Fitting a minibinder to a mussel protein

This site poses a mixed chemical problem: greasy side chains that favor burial lie beside charged groups and exposed backbone that need water or polar partners. The target is the reverse transcriptase zinc-binding domain-containing protein of Mytilus coruscus, possibly just one domain of it. Every structure and binding effect here is computed, not measured.

Target sequence: MNKLQWKHQYKIAINNYWSKTYKDQSANKSTLKHLCVDQVEIGKPHQIWQSIGSSVTEVKRSINHCRIATGTYLLQTNIAKFSNNKETATCPLCGLEEEDMTHMLTSCILLHGVRKTHLLRLKNIIIGYIGLRQWNEFFSDKQSITQLIVDPSYYSKTMKSLSNLAHITKATSEMCYEIHHKRLILKLELNIT

Starting binder, 80 residues: MDDDDDDDDDDDDEKKKKAKKEMREFFEEFNSLADLLEAMVDGLDDDDNPSDLVEIIKEIFWFFTVFVIIKLVILELFYD

This is the structural model for those sequences.
């Protein structure tokens, strides 16, 4: 192997190492763990944007959904981390668990009413596309449901068509927005900042 | 004030504090922008032709969302 071939192989090995390390660290980091960064392309909007129309309501839903998808939606686990745990990570609504994305979308008892309606609708839509067996295979735990709600494009191959994925994405955007709205109302009623 | 004297020698803790402060400020800035754009979209509710301006706001927010993703990728390399 001549000197030029060695430099080329060394550069390839370094790039592969950093690419793998970067992906491994992204998978373990809190803010982007549910976002399909593979779907982020220059000049091509993410599925969340492609699925919406131009109505005021749909744009508001997509703005909120992007806060959730990027992990910039402010939850108590973020606030605790920023304050070196001087502020609590405990959910200010229920007081029973840490308020992370999975808790807000799947578990908080004060959000149960709004969540139940939308999750049942989402389940029925997806069962209609992939059947009950595949629903049970892919969506049997809270983390998989959180992934589905936060960024449905993670399951783009499972949903079989872009039309199916667009329908699911509209449903998850609506669900995220209604949960967000209820959370804000409850925080005001309970004098939570 | 009283941190400036110590920080060159205790800089691991100071780097972590600075990174957390930068991450918090970035969250607040993006959320303030998102609130502003939502309010602007709400102000268009009463017009027959809101779709053109709503589309512009949608494109602006997508641009900032891409910027957020890139910034978070960079910040998470240093945050841990």
């Amino acid at each position: 192997m001549n000197k030029l071939q060695w430099k080329h192989q060394y550069k390839i090995a370094i790039n592969n190492y950093w690419s793998k390390t970067y992906k491994d660290q992204s998978a373990n980091k809190s803010t982007l763990k549910h976002l399909c960064v593979d779907q982020v392309e220059i000049g091509k909007p993410h599925q969340i944007w492609q699925s919406i129309g131009s109505s005021v309501t749909e744009v508001k839903r997509s703005i909120n959904h992007c806060r959730i998808a990027t992990g910039t939606y402010l939850l108590q686990t973020n606030i605790a981390k920023f304050s070196n745990n001087k502020e609590t990570a405990t959910c200010p609504l229920c007081g029973l668990e840490e308020e992370d994305m999975t808790h807000m979308l799947t578990s908080c008892i004060l959000l149960h009413g709004v969540r139940k309606t939308h999750l049942l609708r989402l389940k029925n839509i997806i069962i209609g596309y992939i059947g009950l067996r595949q629903w049970n295979e892919f969506f049997s735990d809270k983390q998989s449901i959180t992934q589905l709600i936060v960024d449905p494009s993670y399951y783009s191959k499972t949903m079989k068509s872009l039309s199916n994925l667009a329908h699911i994405t509209k449903a998850t955007s609506e669900m995220c927005y209604e949960i967000h709205h209820k959370r804000l109302i409850l925080k005001l009623e309970l004098n939570i900042t | 004030m009283d941190d400036d004297d110590d920080d060159d020698d205790d800089d691991d803790d100071e780097k972590k504090k600075k990174a957390k402060k930068e991450m918090r400020e970035f969250f607040e800035e993006f959320n303030s922008l998102a609130d502003l754009l939502e309010a602007m979209v709400d102000g268009l509710d009463d017009d027959d032709n809101p779709s053109d301006l709503v589309e512009i706001i949608k494109e602006i927010f997508w641009f900032f969302t891409v910027f957020v993703i890139i910034k978070l990728v960079i910040l998470e390399l240093f945050y841990d």

Two binder helices meet the target. Each variant is built on and compared with the baseline, the best design so far.

Problem: Is F30Y+V41T+D80K predicted to bind worse than the baseline?

Solution: No, about equally, so the baseline stays. Binder Tyr30 lies against target Arg67 and Thr72, as phenylalanine did. Binder Thr41 keeps target Val56 and trades Val59 for Lys60, while the binder's terminal Lys80 only grazes the surface.

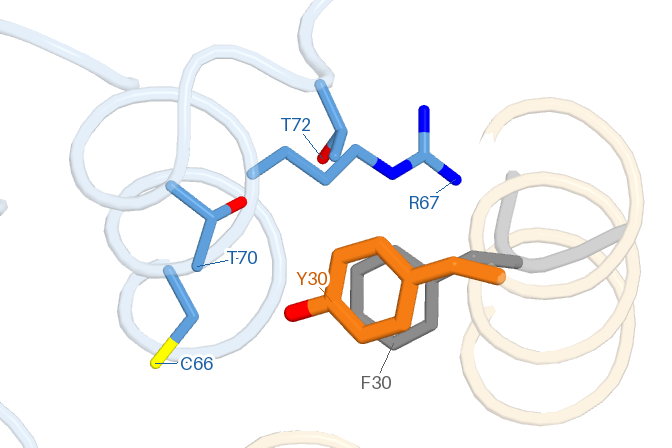
F30Y beside target Arg67 and Thr72, with the old side chain gray, the new one orange and target residues blue. Throughout, dashed lines are the polar contacts of just the one model drawn; some don't hold up in repeat predictions, and the text doesn't count them.

Problem: Is F27D+F30E harmful or helpful to the modelled complex?

Solution: Harmful, and no reliable pose emerges. In the baseline's first helix, Phe27 covers target Gly71, Thr72, Leu74, Asn78 and Phe82, with binder Phe30 alongside. Replacing both rings with carboxylates probably sacrifices packing and puts charge where water is scarce.

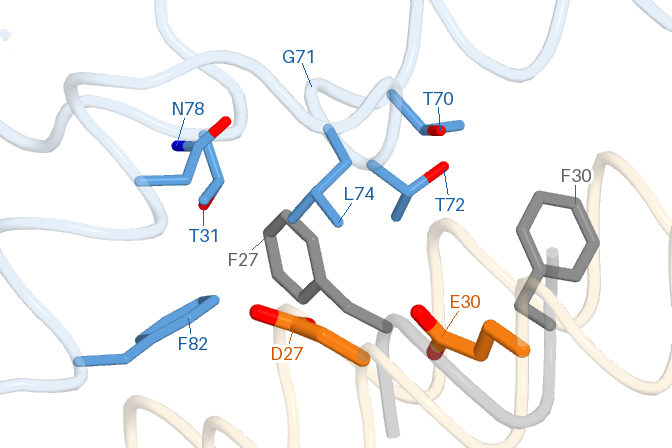
F27D+F30E laid onto the baseline pose, near target Thr72, Leu74 and Phe82.

Problem: Does V73M leave predicted binding better or worse?

Solution: Neither, and it is not kept. On the binder's second helix, methionine retains valine's contact with target Tyr22 and reaches Trp18 and Val37. Binder Glu76 meanwhile loses target Lys29, so the extra reach may be offset.

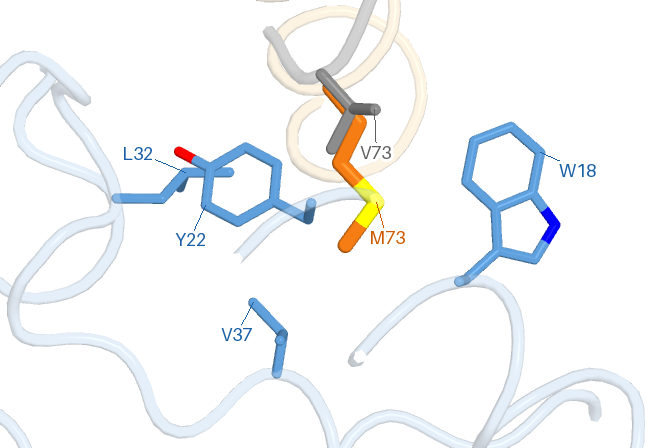
V73M with target Trp18, Tyr22 and Val37.

Problem: Does A34K+V54W leave modelled binding intact?

Solution: No, it impairs it severely and leaves the pose uncertain. Binder Ala34 sits against target Arg67, which could repel a lysine. Binder Val54 touches target Ser54 and Val59, where tryptophan may not fit. Either swap could be responsible.

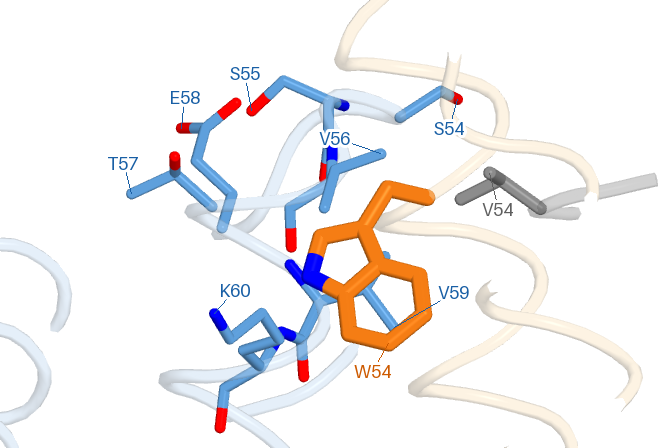
V54W laid onto the baseline pose, near target Ser54 and Val59.

Problem: Is D35Y+E38D+F61K expected to bind worse than the baseline?

Solution: Yes, far worse, with no dependable pose. The swaps remove binder Asp35's salt bridge to target Arg67, shorten the acid beside target Lys60, and put a charge where binder Phe61 meets target Ile63 and Cys66. Their costs cannot be separated.

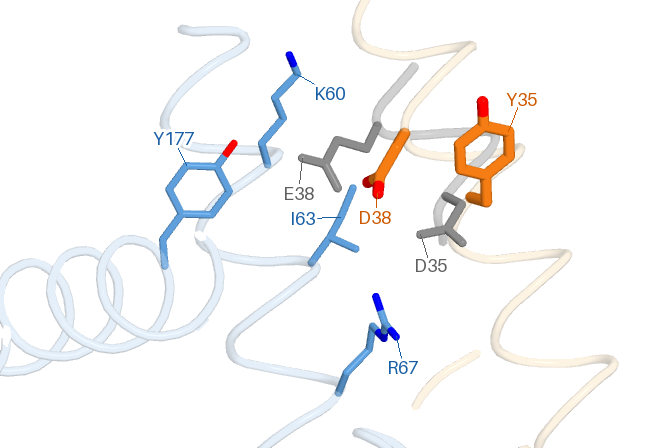
E38D+D35Y near target Lys60, Ile63 and Arg67.

Problem: Does N31L harm or help the predicted complex?

Solution: It harms it greatly, and the binder cannot be placed reliably. Binder Asn31 hydrogen-bonds to the backbone of target Thr72. Leucine is similar in size but cannot make that bond, which suggests this spot needs a polar partner.

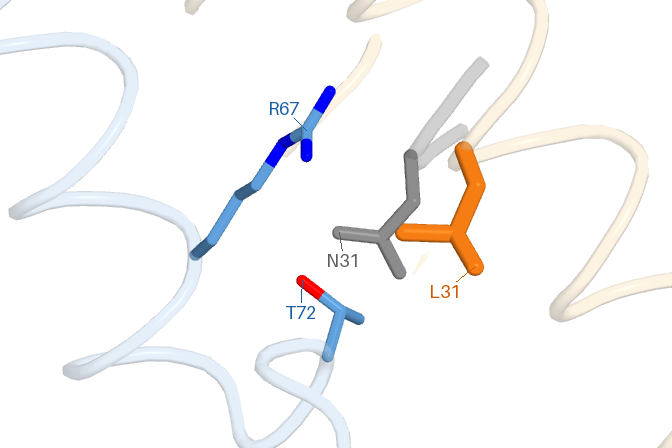
N31L beside target Arg67 and Thr72.

Problem: Is computed binding better or worse with F27M+E38P+F61D?

Solution: Far worse, and the pose is unresolved. Proline at binder position 38 probably disrupts the first helix, while binder Asp61 offers charge to the greasy target Ile63. With such companions, methionine at binder position 27 cannot be judged.

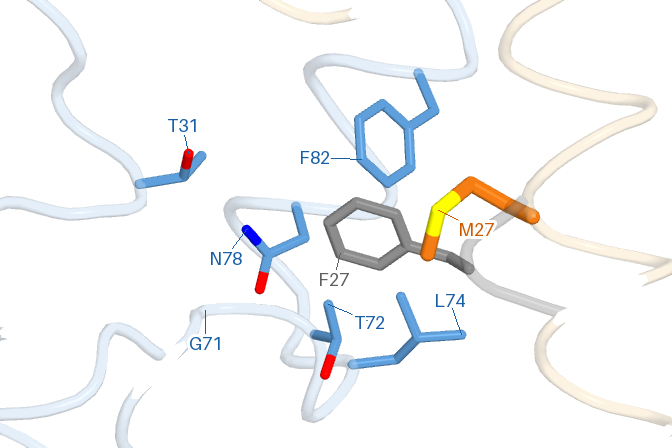
F27M near target Thr72, Leu74 and Phe82.

Problem: Does predicted binding survive E38Y intact?

Solution: No, it weakens, and no trustworthy pose remains. Binder Glu38 lies against target Lys60, on a positively charged face that includes Arg67. A bulky neutral ring presumably suits it less well than a long, flexible acid.

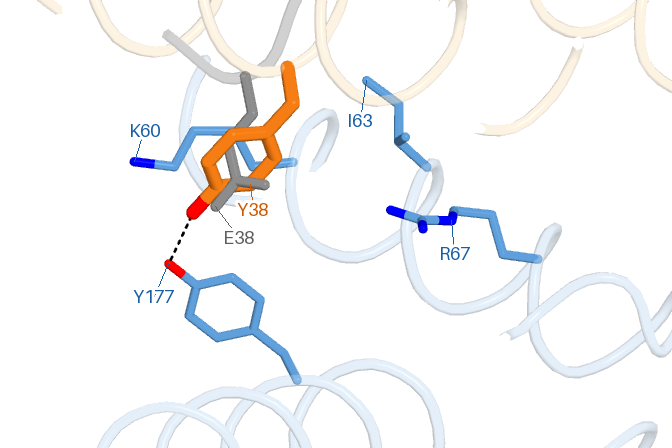
E38Y among target Lys60, Ile63, Arg67 and Tyr177.

Problem: Is F27D+E38R a poorer binder in the model?

Solution: Yes, much poorer, without a settled pose. Binder position 27 loses its ring against target Leu74 and Phe82, and binder position 38 turns positive beside target Lys60. Lost packing and repulsion may both contribute.

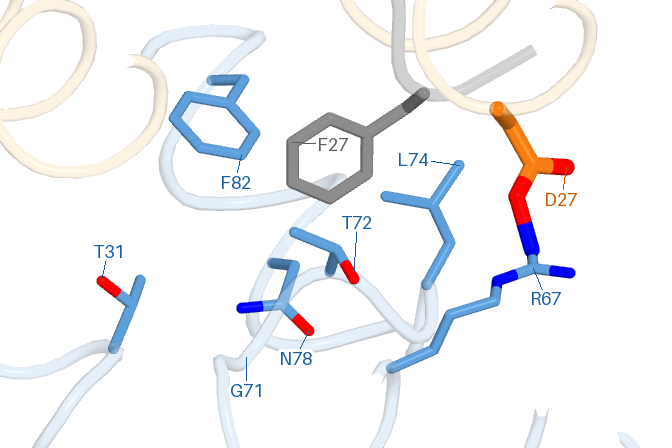
F27D near target Thr72, Leu74 and Phe82.

Problem: Is V41L+W62Q+E76D harmful or helpful to the computed complex?

Solution: Helpful, and this variant becomes the baseline. Binder Leu41 adds target Lys60 to valine's contacts with Val56 and Val59. Binder Gln62 keeps target Pro45 and Trp49 but gives up His46, and binder Asp76 loses the hydrogen bonds to target Thr31. Elsewhere, binder Glu38 and Lys58 gain hydrogen bonds to target His181 and the Gly53 backbone, respectively. Fuller packing and these bonds may outweigh the losses, but no single swap can claim the gain.

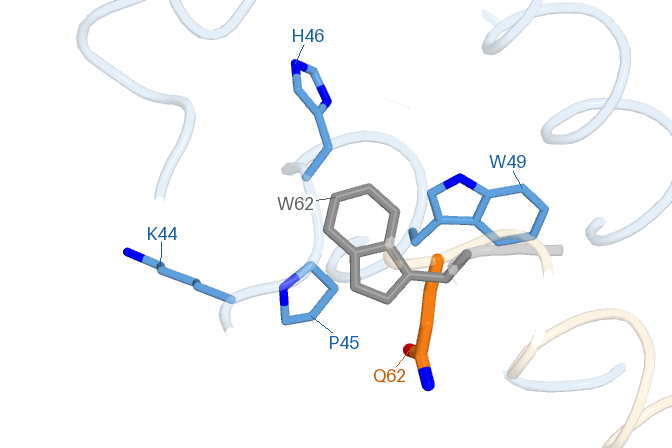
W62Q beside target Pro45, His46 and Trp49.

Problem: Does K20L+K71M make predicted binding better or worse?

Solution: It looks about equal, so the baseline holds. Binder position 20 exchanges a hydrogen bond to target Asn84 for packing against Lys81 and Phe82, apparently an even trade. Binder position 71 has no lasting target contact either way.

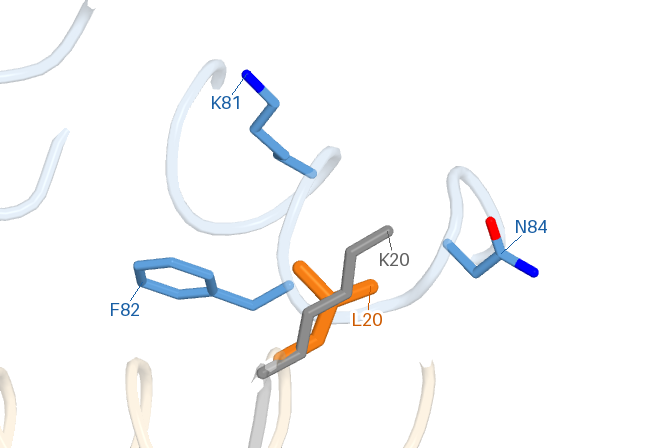
K20L with target Lys81, Phe82 and Asn84.

Problem: Does F27Y+E28R preserve modelled binding?

Solution: No, it impairs it. Binder Tyr27 keeps the ring's contacts and adds a hydrogen bond to the backbone of target Gly71, while binder Arg28 loses glutamate's faint touch on target Leu74. However, binder Phe30 and Ala34 slip off target Arg67, and binder Arg24 loses its salt bridge to target Glu87. The new bond may come at the price of fit along the helix.

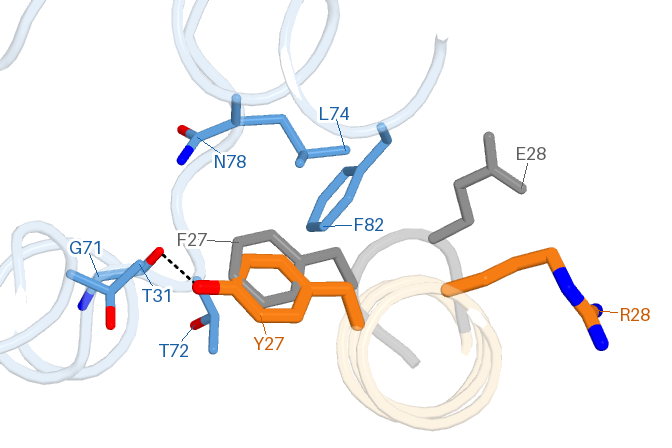
F27Y+E28R near target Gly71, Thr72, Leu74 and Phe82.

Problem: Is E38D+D42E+F61P predicted to bind worse than the baseline?

Solution: Yes, far worse, and its placement is uncertain. Shortening binder Glu38 may break its hydrogen bonds to target Tyr177 and His181, and lengthening binder Asp42 may disturb its salt bridge to target Lys60. Proline at binder position 61 removes a ring from target Trp49 and Ile63 and probably distorts the second helix.

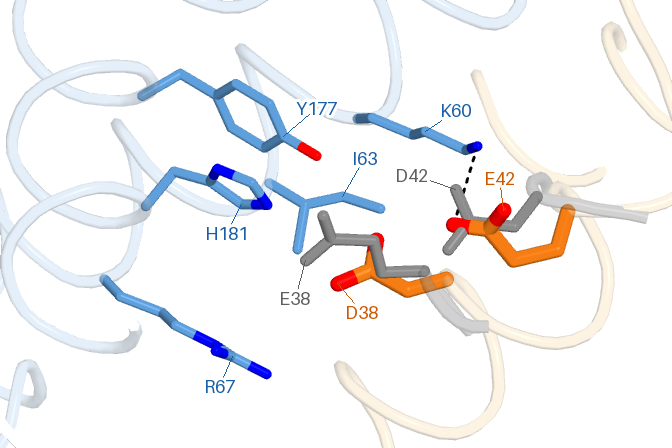
E38D+D42E near target Lys60, Tyr177 and His181.

Problem: Does A34L harm or help the modelled complex?

Solution: It helps, giving a new baseline. Alanine at binder position 34 touches only target Arg67, whereas leucine also reaches Ile63 and Cys66. Binder Leu37 and Glu38 settle against target Ile63 too, although Glu38 loses Lys60 and Tyr177. A medium hydrophobic side chain seems to fill space that alanine leaves empty.

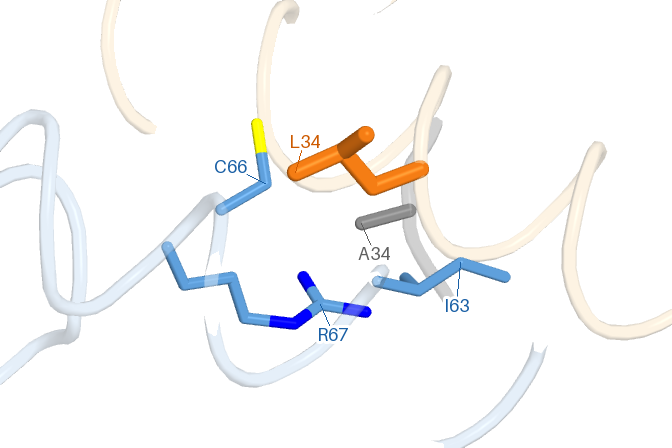
A34L against target Ile63, Cys66 and Arg67.

Problem: Is expected binding better or worse with F27I+K71M?

Solution: Better, and both swaps are carried forward. Binder Ile27 keeps target Thr72 and Phe82 and trades Gly71 for Leu74. The pose shifts: binder Glu55 gains a hydrogen bond to target Ser54, while binder Arg24 loses target Glu87. Binder Met71 still makes no stable contact, so compact greasy packing at position 27 is the likelier cause, though it is not tested alone.

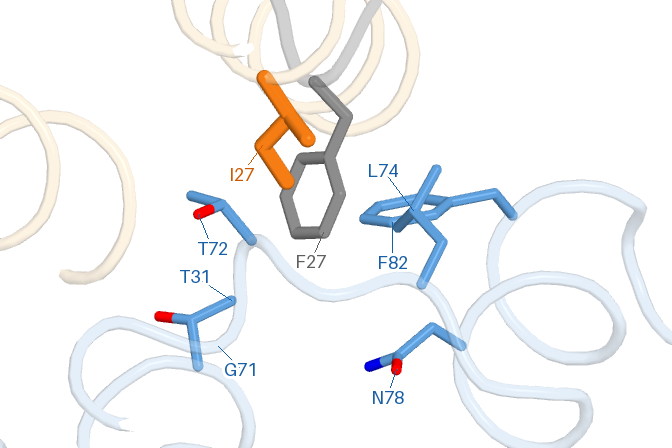
F27I with target Thr72, Leu74 and Phe82.

Problem: Does L34W+L72I leave predicted binding intact?

Solution: No, it falls sharply. Binder Trp34 touches target Ile63 and Arg67, as leucine did, and binder Ile72 keeps target Leu32 but trades Thr70 for Thr31. Binder Phe30 loses target Cys66 and Thr72, and binder Glu38 loses its salt bridge to target Arg67. The large ring may crowd its neighbors, although the isoleucine could share the blame.

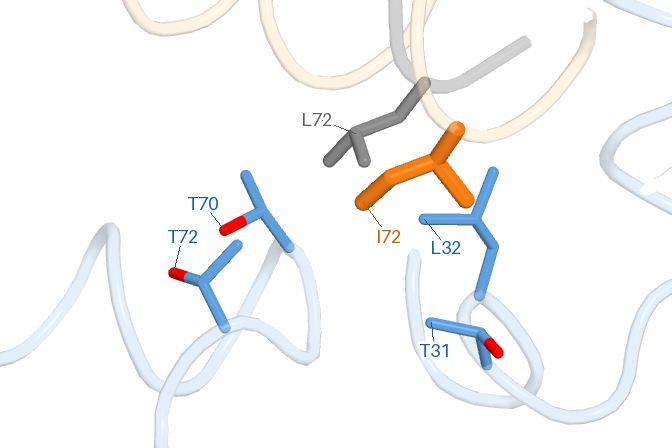
L72I near target Thr31, Leu32 and Thr70.

The best design carries V41L+W62Q+E76D, A34L and F27I+K71M. It is predicted to bind far better than the start, with a confidently modelled interface.

Final sequence: MDDDDDDDDDDDDEKKKKAKKEMREFIEEFNSLLDLLEAMLDGLDDDDNPSDLVEIIKEIFQFFTVFVIIMLVILDLFYD

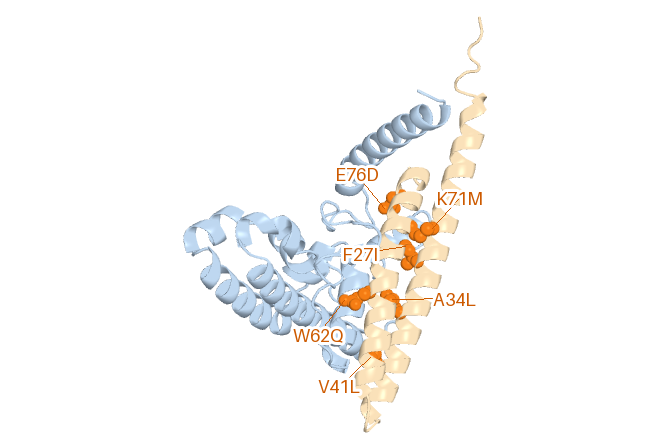
The final complex, with the target pale blue, the binder pale orange and side chains that differ from the start as orange spheres.

On the binder's first helix, the predictions favor hydrophobic side chains of fitting size: isoleucine at 27 against target Leu74 and Phe82, a ring at 30, leucine at 34 against target Ile63, and leucine at 41 against target Val56 and Val59. Between them, they favor polar partners: binder Asn31 for the target Thr72 backbone, binder Asp35 and Glu38 for target Arg67, and binder Asp42 for target Lys60. On the second helix, the favored design holds Phe61 against target Trp49 and Ile63, and Leu72 against target Leu32 and Thr70. Binder positions 20 and 73 appear more forgiving.

The predictions disfavor leucine at binder position 31 and tyrosine at 38. Evidence from combined swaps also argues against charge at 27, 30 or 61, lysine or tryptophan at 34, arginine at 38, and proline within either helix.